Client: The target is a HEPN domain-containing protein from Hyphomicrobiales: MAFGMRRSDLQAMAQAKLDDATILLAHGRFSNAYYLAGYAVELGLKACIAAQVNAETIPDKEFIKKIYSHVFPELIGLAGLAAEFKRRKDENPAFAANWAIVSEWSPDVRYEQRDPMSAQLMLQAIIEPERGVLPWIKTFW

The starting minibinder is: MRKLTREEVKEGFKEIVEIFEEMNLEYLLKKKNVKYLYIYFKAYAKGKGVDVEGISEKEFKDRVFN

The two are predicted to dock like this:
Amino acid sequence: MAFGMRRSDLQAMAQAKLDDATILLAHGRFSNAYYLAGYAVELGLKACIAAQVNAETIPDKEFIKKIYSHVFPELIGLAGLAAEFKRRKDENPAFAANWAIVSEWSPDVRYEQRDPMSAQLMLQAIIEPERGVLPWIKTFW
Amino acid sequence: MRKLTREEVKEGFKEIVEIFEEMNLEYLLKKKNVKYLYIYFKAYAKGKGVDVEGISEKEFKDRVFN
Repeated sequence: MAFGMRRSDLQAMAQAKLDDATILLAHGRFSNAYYLAGYAVELGLKACIAAQVNAETIPDKEFIKKIYSHVFPELIGLAGLAAEFKRRKDENPAFAANWAIVSEWSPDVRYEQRDPMSAQLMLQAIIEPERGVLPWIKTFW
Repeated sequence: MRKLTREEVKEGFKEIVEIFEEMNLEYLLKKKNVKYLYIYFKAYAKGKGVDVEGISEKEFKDRVFN
């Protein structure tokens, strides 16, 4: 495993990062809230990748290098979810729009000042129960 | 009918307004947030199978807020 962590550890870390982001948002810490919220999505996608790893197969070096990626579309592909992701976007335009907001995230946002609106939209695009990115991820993690 | 008219942009934005109201984010529907609203609009329209590549951020802003 690239992280040396179990699938359930990744799931718990994703939730912890999201809980932290929610607290930070409530206290006006918008840049850090935005940053941790995106990290929660990354950890959730990595849990989905862990779900795909066959214990009877040793991943090659190319696969291992890619799972350290912070690029969400690459992680979706590694998790084997490309078809499900396309289906979800096609059948739910609001999900596709929430994804477009979430996909603006990268680790480089830790060097950026984030306005309150972008942080609030990011959190809702991730957590909203019917159209949010993380609830969708949780159906596969 | 791949290319949107002015009226279709306004109608598409009304759908986005409803979504933002359901998320309790209607206070974000302001001109200063047009970059994020444009991103949302394009992705939403694409999800509905509507081609919006011919609509710039400036045109979107003008059609929605003016």

Consultant: All structures and binding effects here are computed estimates that still need testing by experiment.

Client: Does p.Tyr40Phe make a better binder than the starting design?

Consultant: No, it's predicted to be poorer. In the binder's second helix, Tyr40 rests against target Ala97 and Asn98 and hydrogen-bonds to Asn98. Phenylalanine lacks the hydroxyl for that bond, which may be why this variant has no reliable placement.

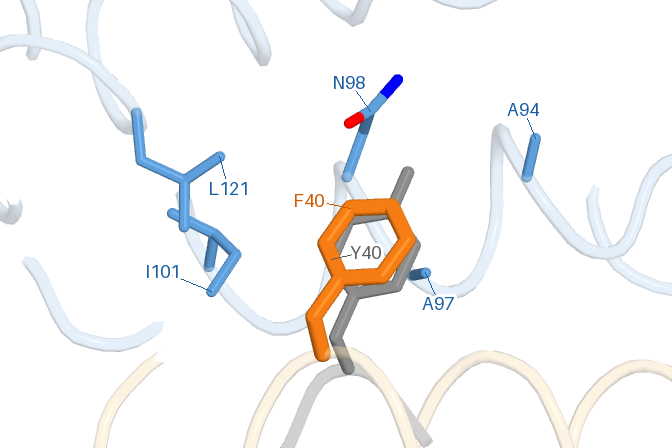
The p.Tyr40Phe swap, old side chain gray and new orange, with target Ala97, Asn98 and Ile101 in blue. Dashes in these pictures mark polar contacts in a single prediction; the text counts only contacts that most of the models share.

Client: Is binding increased, decreased or unchanged by p.Ala43Gly?

Consultant: Greatly increased, by prediction. Binder Ala43 sits against target Ala97, while glycine just grazes Pro93, Ala96, Ala97 and Ala100. Losing the methyl probably lets the helices settle closer. Binder Tyr36, Leu37 and Tyr44 gain contacts with target Asp115, Met117 and Ala97 respectively, although Tyr40 loses its hydrogen bond. This variant becomes the parent, the design that further swaps build on.

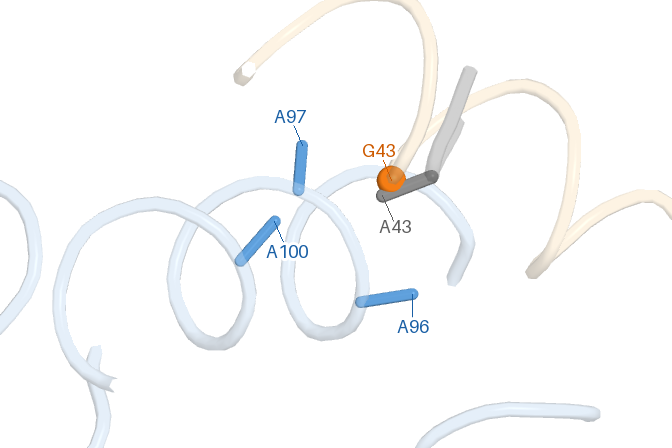
The p.Ala43Gly swap beside target Ala96, Ala97 and Ala100.

Client: Would a variant with p.Met23His, p.Leu28Tyr, p.Leu37Gln and p.Ile39Lys bind more weakly or more strongly than the parent?

Consultant: Much more weakly, the predictions say. In the parent, Met23 meets target Glu128, both leucines meet Met117, and Ile39 lies against Ala100, Ile101 and Glu104. The variant has no dependable pose, perhaps because all these hydrophobic side chains become more polar.

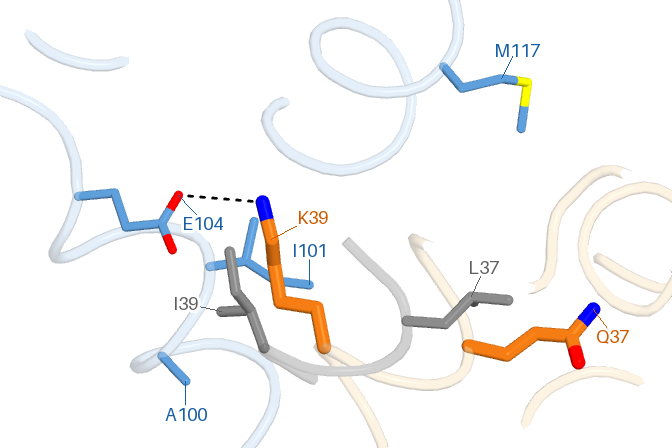
The p.Ile39Lys and p.Leu37Gln swaps with target Ala100, Ile101, Glu104 and Met117.

Client: Does p.Tyr40Phe make a better binder on this parent?

Consultant: No, they're predicted to be on par. Phenylalanine keeps the contacts with target Ala97 and Ile101 and adds Asn98. This parent's Tyr40 already lacks the hydrogen bond, which probably explains why the hydroxyl is now dispensable. The parent keeps tyrosine.

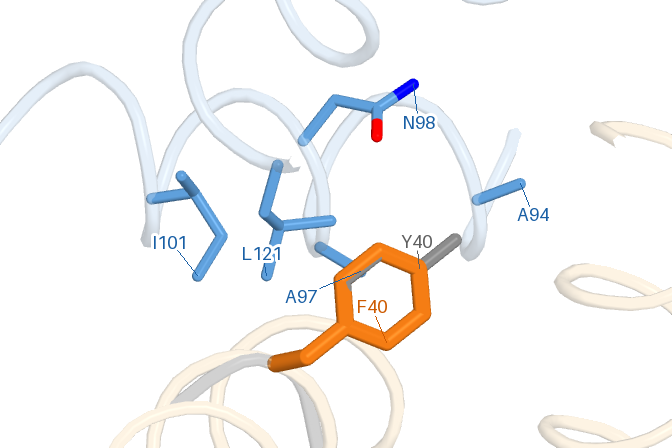
The p.Tyr40Phe swap among target Ala97, Asn98 and Ile101.

Client: How would you classify the effect of p.Leu25Phe, p.Tyr36Phe, p.Leu37Glu and p.Tyr40Lys?

Consultant: Computed binding is sharply decreased, with no clear docking position. Binder Tyr36 loses the hydroxyl that can bond to target Asp115, and charges replace the side chains covering target Met117, Ala97 and Ile101. Burying charge there is probably costly, though no swap is isolated.

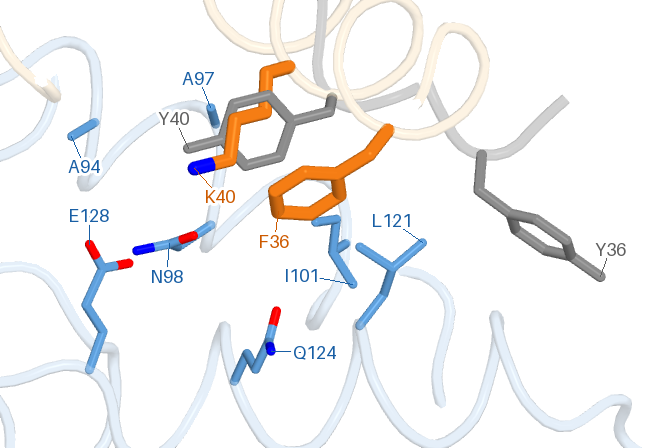
The p.Tyr40Lys and p.Tyr36Phe swaps with target Ala97, Ile101 and Leu121.

Client: Would p.Tyr36Leu weaken or strengthen binding?

Consultant: Probably neither; the predictions are roughly equal, so the parent stays. Binder Tyr36 hydrogen-bonds to target Asp115 and touches Met117 and Ser118. Leucine gives up Asp115 but reaches Ile101 and Leu121, so hydrophobic packing may compensate.

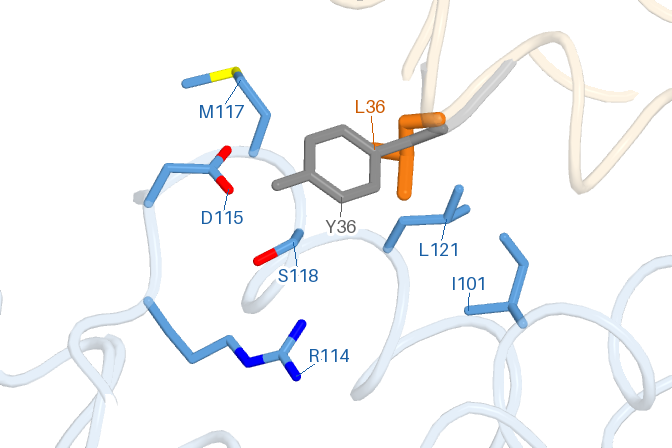
The p.Tyr36Leu swap near target Ile101, Asp115, Met117 and Leu121.

Client: Is the variant with p.Asn33His, p.Tyr40Ser, p.Gly43Leu and p.Tyr44Leu a better binder?

Consultant: No, it's modelled as far poorer and cannot be placed reliably. The parent's Tyr40 and Tyr44 both lean on target Ala97, with Gly43 close by. Removing those rings while crowding the glycine site plausibly spoils the fit.

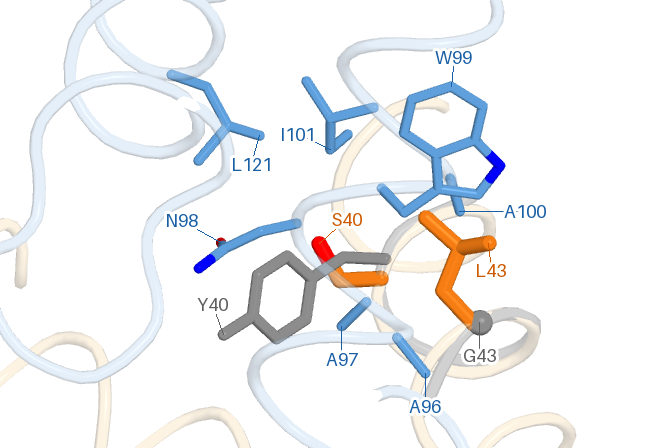
The p.Gly43Leu and p.Tyr40Ser swaps, laid onto the parent's pose, with target Ala96, Ala97, Ala100 and Ile101.

Client: What is the effect of p.Ile19Val, p.Leu25Val, p.Tyr27Gly and p.Lys58Glu?

Consultant: Predicted binding is essentially unchanged, and the swaps aren't kept. Binder Val19 meets target Ala94, and Val25 preserves the contact with Gln124. Binder Tyr27 only brushes target Gln120, and position 58 has no lasting contact, so little seems at stake. Binder Tyr40 regains its hydrogen bond without a net benefit.

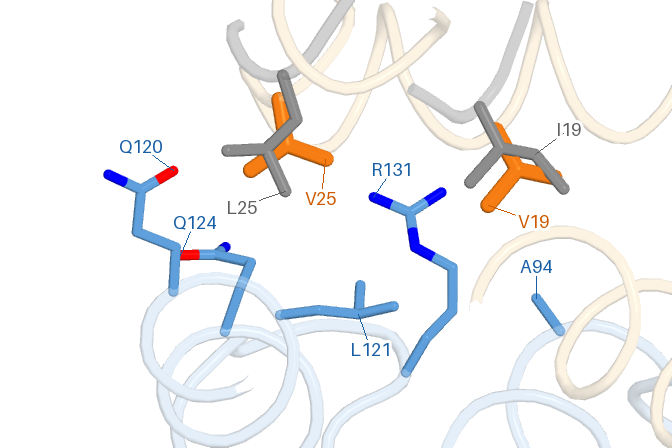
The p.Leu25Val and p.Ile19Val swaps with target Ala94, Gln124 and Arg131.

Client: Would binding be weaker or stronger with p.Ile19Tyr, p.Leu25Phe, p.Leu28Ala and p.Tyr40Ser?

Consultant: It's expected to be much weaker. Binder Leu28 and Tyr40 shrink, probably uncovering target Met117, Ala97 and Ile101. The new rings might also crowd the interface, but there is no trustworthy pose to tell.

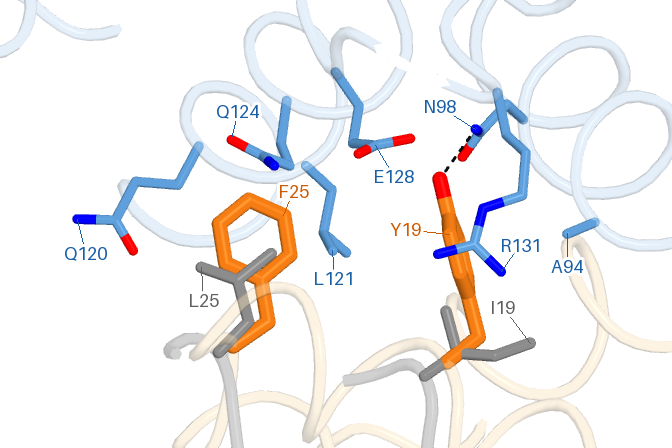
The p.Leu25Phe and p.Ile19Tyr swaps with target Ala94, Gln124 and Arg131.

Client: Does p.Gly47Lys improve on the parent?

Consultant: No, it's predicted to bind far more poorly, with no settled pose. Binder Gly47, in the second helix, skims target Lys89, Asp90, Pro93 and Ala96. A long, charged side chain probably lacks room there and may be repelled by Lys89.

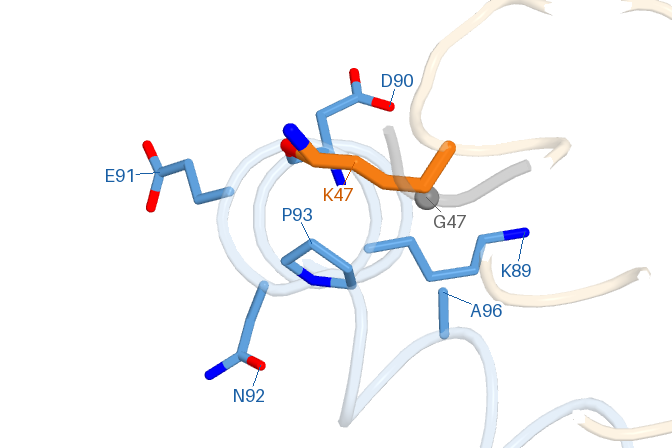
The p.Gly47Lys swap beside target Lys89, Asp90, Pro93 and Ala96.

Client: How do you classify p.Phe20Leu, p.Tyr27Leu, p.Tyr40Gln and p.Gly47Asp together?

Consultant: Modelled binding is greatly decreased, and the placement is uncertain. Glutamine replaces the ring covering target Ala97 and Ile101, while aspartate brings charge near target Pro93 and Asp90. Either could hurt, but their effects can't be separated from the leucines'.

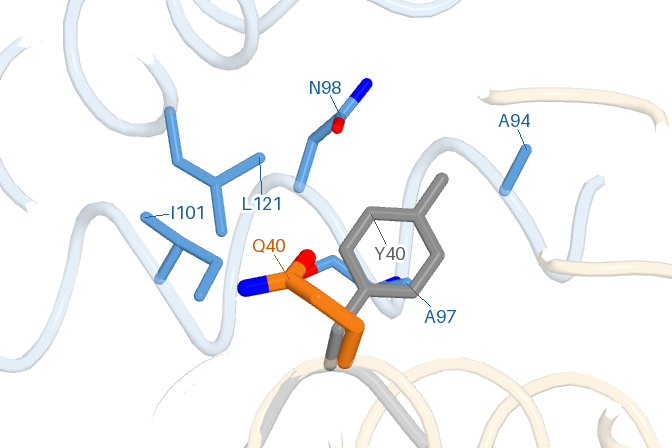
The p.Tyr40Gln swap, superimposed on the parent's pose, with target Ala97, Asn98 and Ile101.

Client: Would p.Leu25Ile, p.Leu28Ala, p.Tyr40Ser and p.Tyr44Trp give weaker or stronger binding?

Consultant: Much weaker, by prediction, and no convincing pose emerges. Shrinking binder Leu28 and Tyr40 again likely costs hydrophobic packing. Tryptophan may also be too bulky where binder Tyr44 meets target Pro93, Ala94 and Ala97.

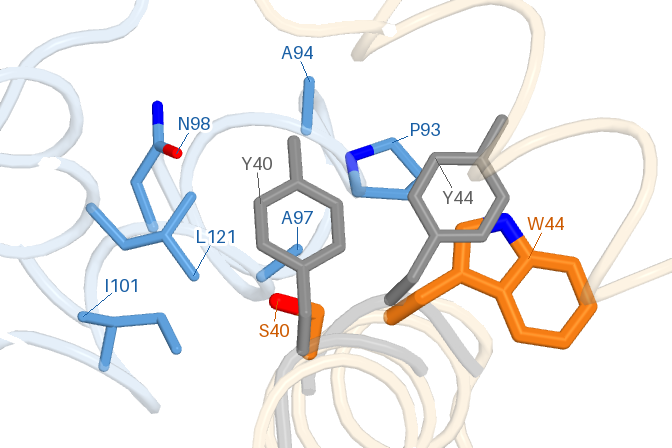
The p.Tyr44Trp and p.Tyr40Ser swaps with target Pro93, Ala94, Ala97 and Ile101.

Client: Is the binder better with p.Leu25Ala, p.Asn33Glu, p.Tyr44Phe and p.Lys48Arg?

Consultant: No, it's computed to be poorer. Binder Glu33 still touches target Met117, and Phe44 and Arg48 keep their contacts around target Pro93. In the binder's loop, Ala25 no longer reaches target Gln124, a plausible but unproven cause.

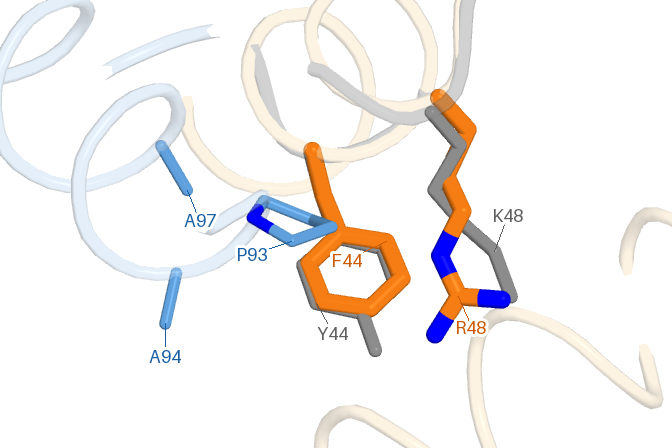
The p.Tyr44Phe and p.Lys48Arg swaps against target Pro93, Ala94 and Ala97.

Client: Do p.Ile19Leu, p.Leu28Ala, p.Ile39Met and p.Gly47Ala leave binding increased, decreased or unchanged?

Consultant: Decreased, in the predictions. Binder Met39 retains target Ala100, Ile101 and Glu104, Ala28 retains Met117, and Ala47 rests on Pro93. Elsewhere some contacts form and others break, so they offer no clear explanation.

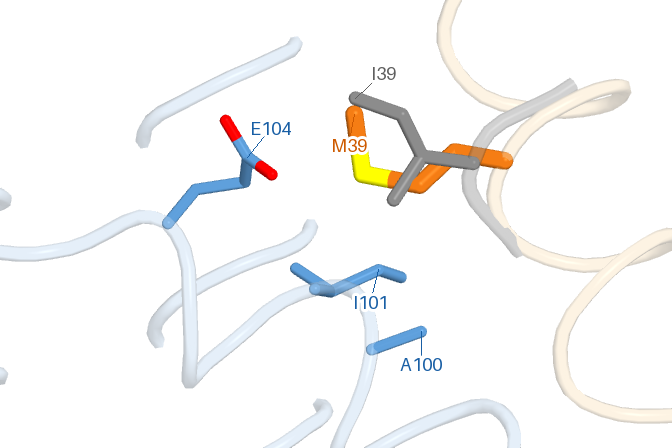
The p.Ile39Met swap with target Ala100, Ile101 and Glu104.

Client: Would p.Phe20Trp, p.Leu28Tyr, p.Tyr36Phe and p.Tyr40Ile make binding weaker or stronger?

Consultant: Far weaker is the expectation, with no reliable pose. Larger side chains arrive where binder Phe20 and Leu28 meet target Leu121 and Met117, while the hydroxyl near target Asp115 and the ring over Ala97 disappear. Crowding and lost contacts may both contribute.

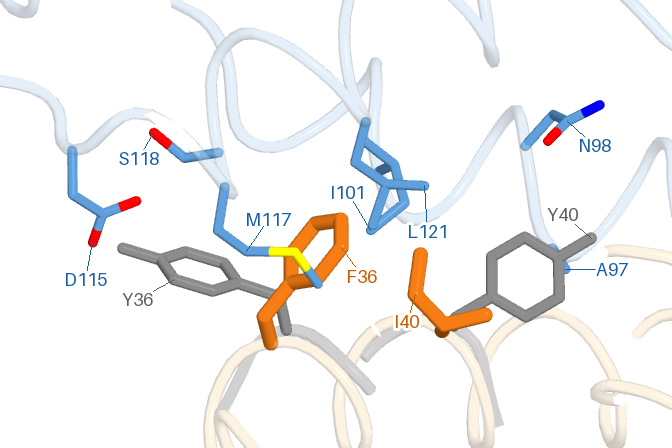
The p.Tyr36Phe and p.Tyr40Ile swaps, laid onto the parent's pose, with target Ala97, Ile101 and Asp115.

Client: Do p.Phe20Leu, p.Tyr27Gly, p.Tyr40Phe and p.Gly47Ala make a better binder?

Consultant: Yes, it's predicted to be better, and it becomes the parent. Binder Ala47 rests on target Pro93, which glycine only skims, and Phe40 adds target Asn98 to Ala97 and Ile101. Binder Leu20 lets go of target Leu121, and Gly27 makes little contact. Meanwhile binder Met23 gains packing against target Asn98 and a backbone hydrogen bond to Gln124. The interface may settle differently as a whole; no single swap earns the credit.

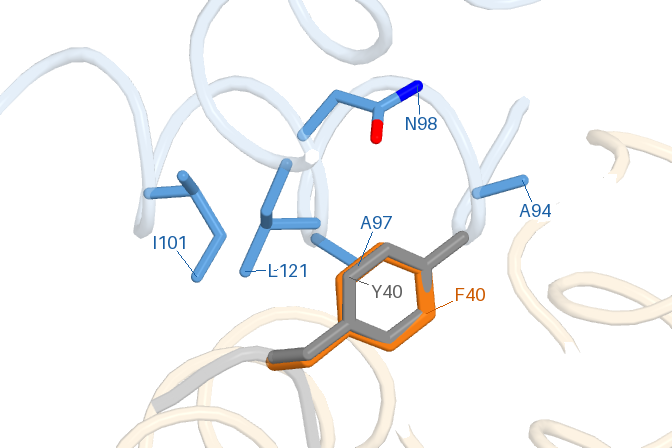
The p.Tyr40Phe swap beside target Ala97, Asn98 and Ile101.

Client: How would you classify p.Asn33Leu, p.Gly43Arg, p.Tyr44Met and p.Lys48Tyr against this parent?

Consultant: Predicted binding is strongly decreased, without a dependable placement. The parent's Asn33 touches target Met117, and its Tyr44 and Lys48 touch Pro93. Besides disturbing those, the variant puts arginine at the snug Gly43 site, where it probably cannot fit.

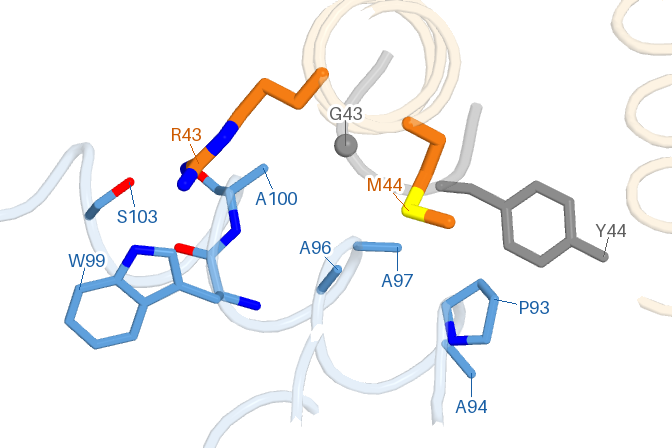
The p.Tyr44Met and p.Gly43Arg swaps, overlaid on the parent's pose, with target Pro93, Ala96, Ala97 and Ala100.

Client: Would p.Leu28Phe bind more weakly or more strongly?

Consultant: More weakly, as modelled. In the binder's loop, Leu28 touches target Met117 and Leu121; phenylalanine trades Leu121 for Gln120. Binder Met23 also loses target Asn98, Arg131 and the backbone bond to Gln124, suggesting that the ring shifts this region. Leucine stays.

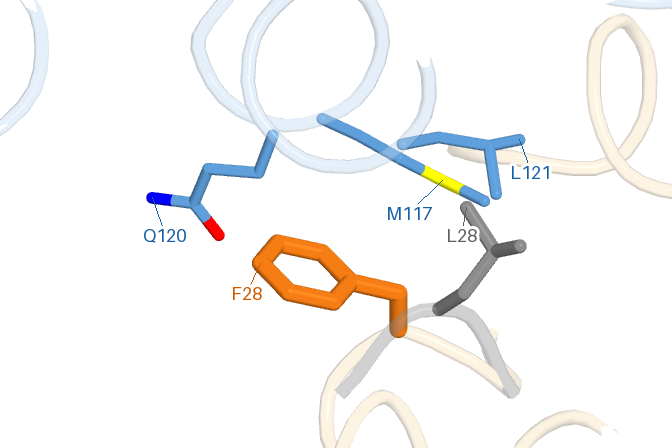
The p.Leu28Phe swap with target Met117, Gln120 and Leu121.

Client: Which design is best overall?

Consultant: The one carrying p.Phe20Leu, p.Tyr27Gly, p.Tyr40Phe, p.Ala43Gly and p.Gly47Ala, predicted to bind far better than the start: MRKLTREEVKEGFKEIVEILEEMNLEGLLKKKNVKYLYIFFKGYAKAKGVDVEGISEKEFKDRVFN

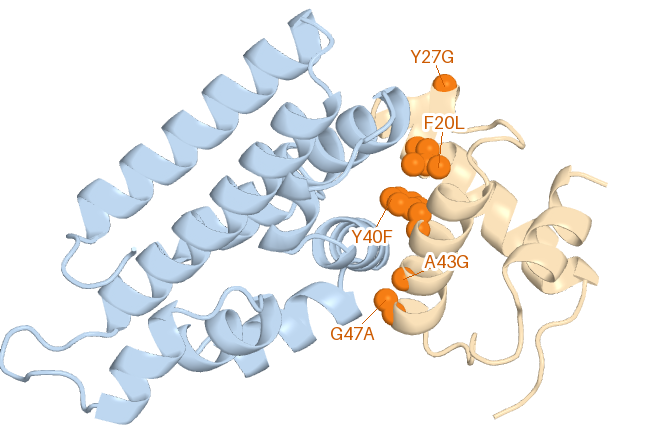
The final complex, target pale blue and binder pale orange, with side chains that differ from the start as orange spheres.

Client: What does this target want from a binder?

Consultant: The predictions favor a second helix lying close against the target from Pro93 to Glu104. Glycine at binder position 43 is the clearest gain. Position 47 suits something small, although alanine there appears in both a better and a poorer variant. Around them, the favored binder has an aromatic ring at 40 over target Ala97 and Ile101, hydrophobic Ile39 beside it, and Tyr44 and Lys48 against target Pro93.

They also favor medium aliphatic side chains at binder positions 25 and 28, facing target Met117, Leu121 and Gln124, while position 36 accepts tyrosine or leucine. From the binder's first helix, Ile19 meets target Ala94, Glu22 forms a salt bridge with target Arg131, and Met23 makes a backbone hydrogen bond to target Gln124.

The predictions argue against bulk or charge at binder positions 43 and 47, a ring at 28, and polar or nonaromatic residues at 40, though much of that evidence comes from combined swaps.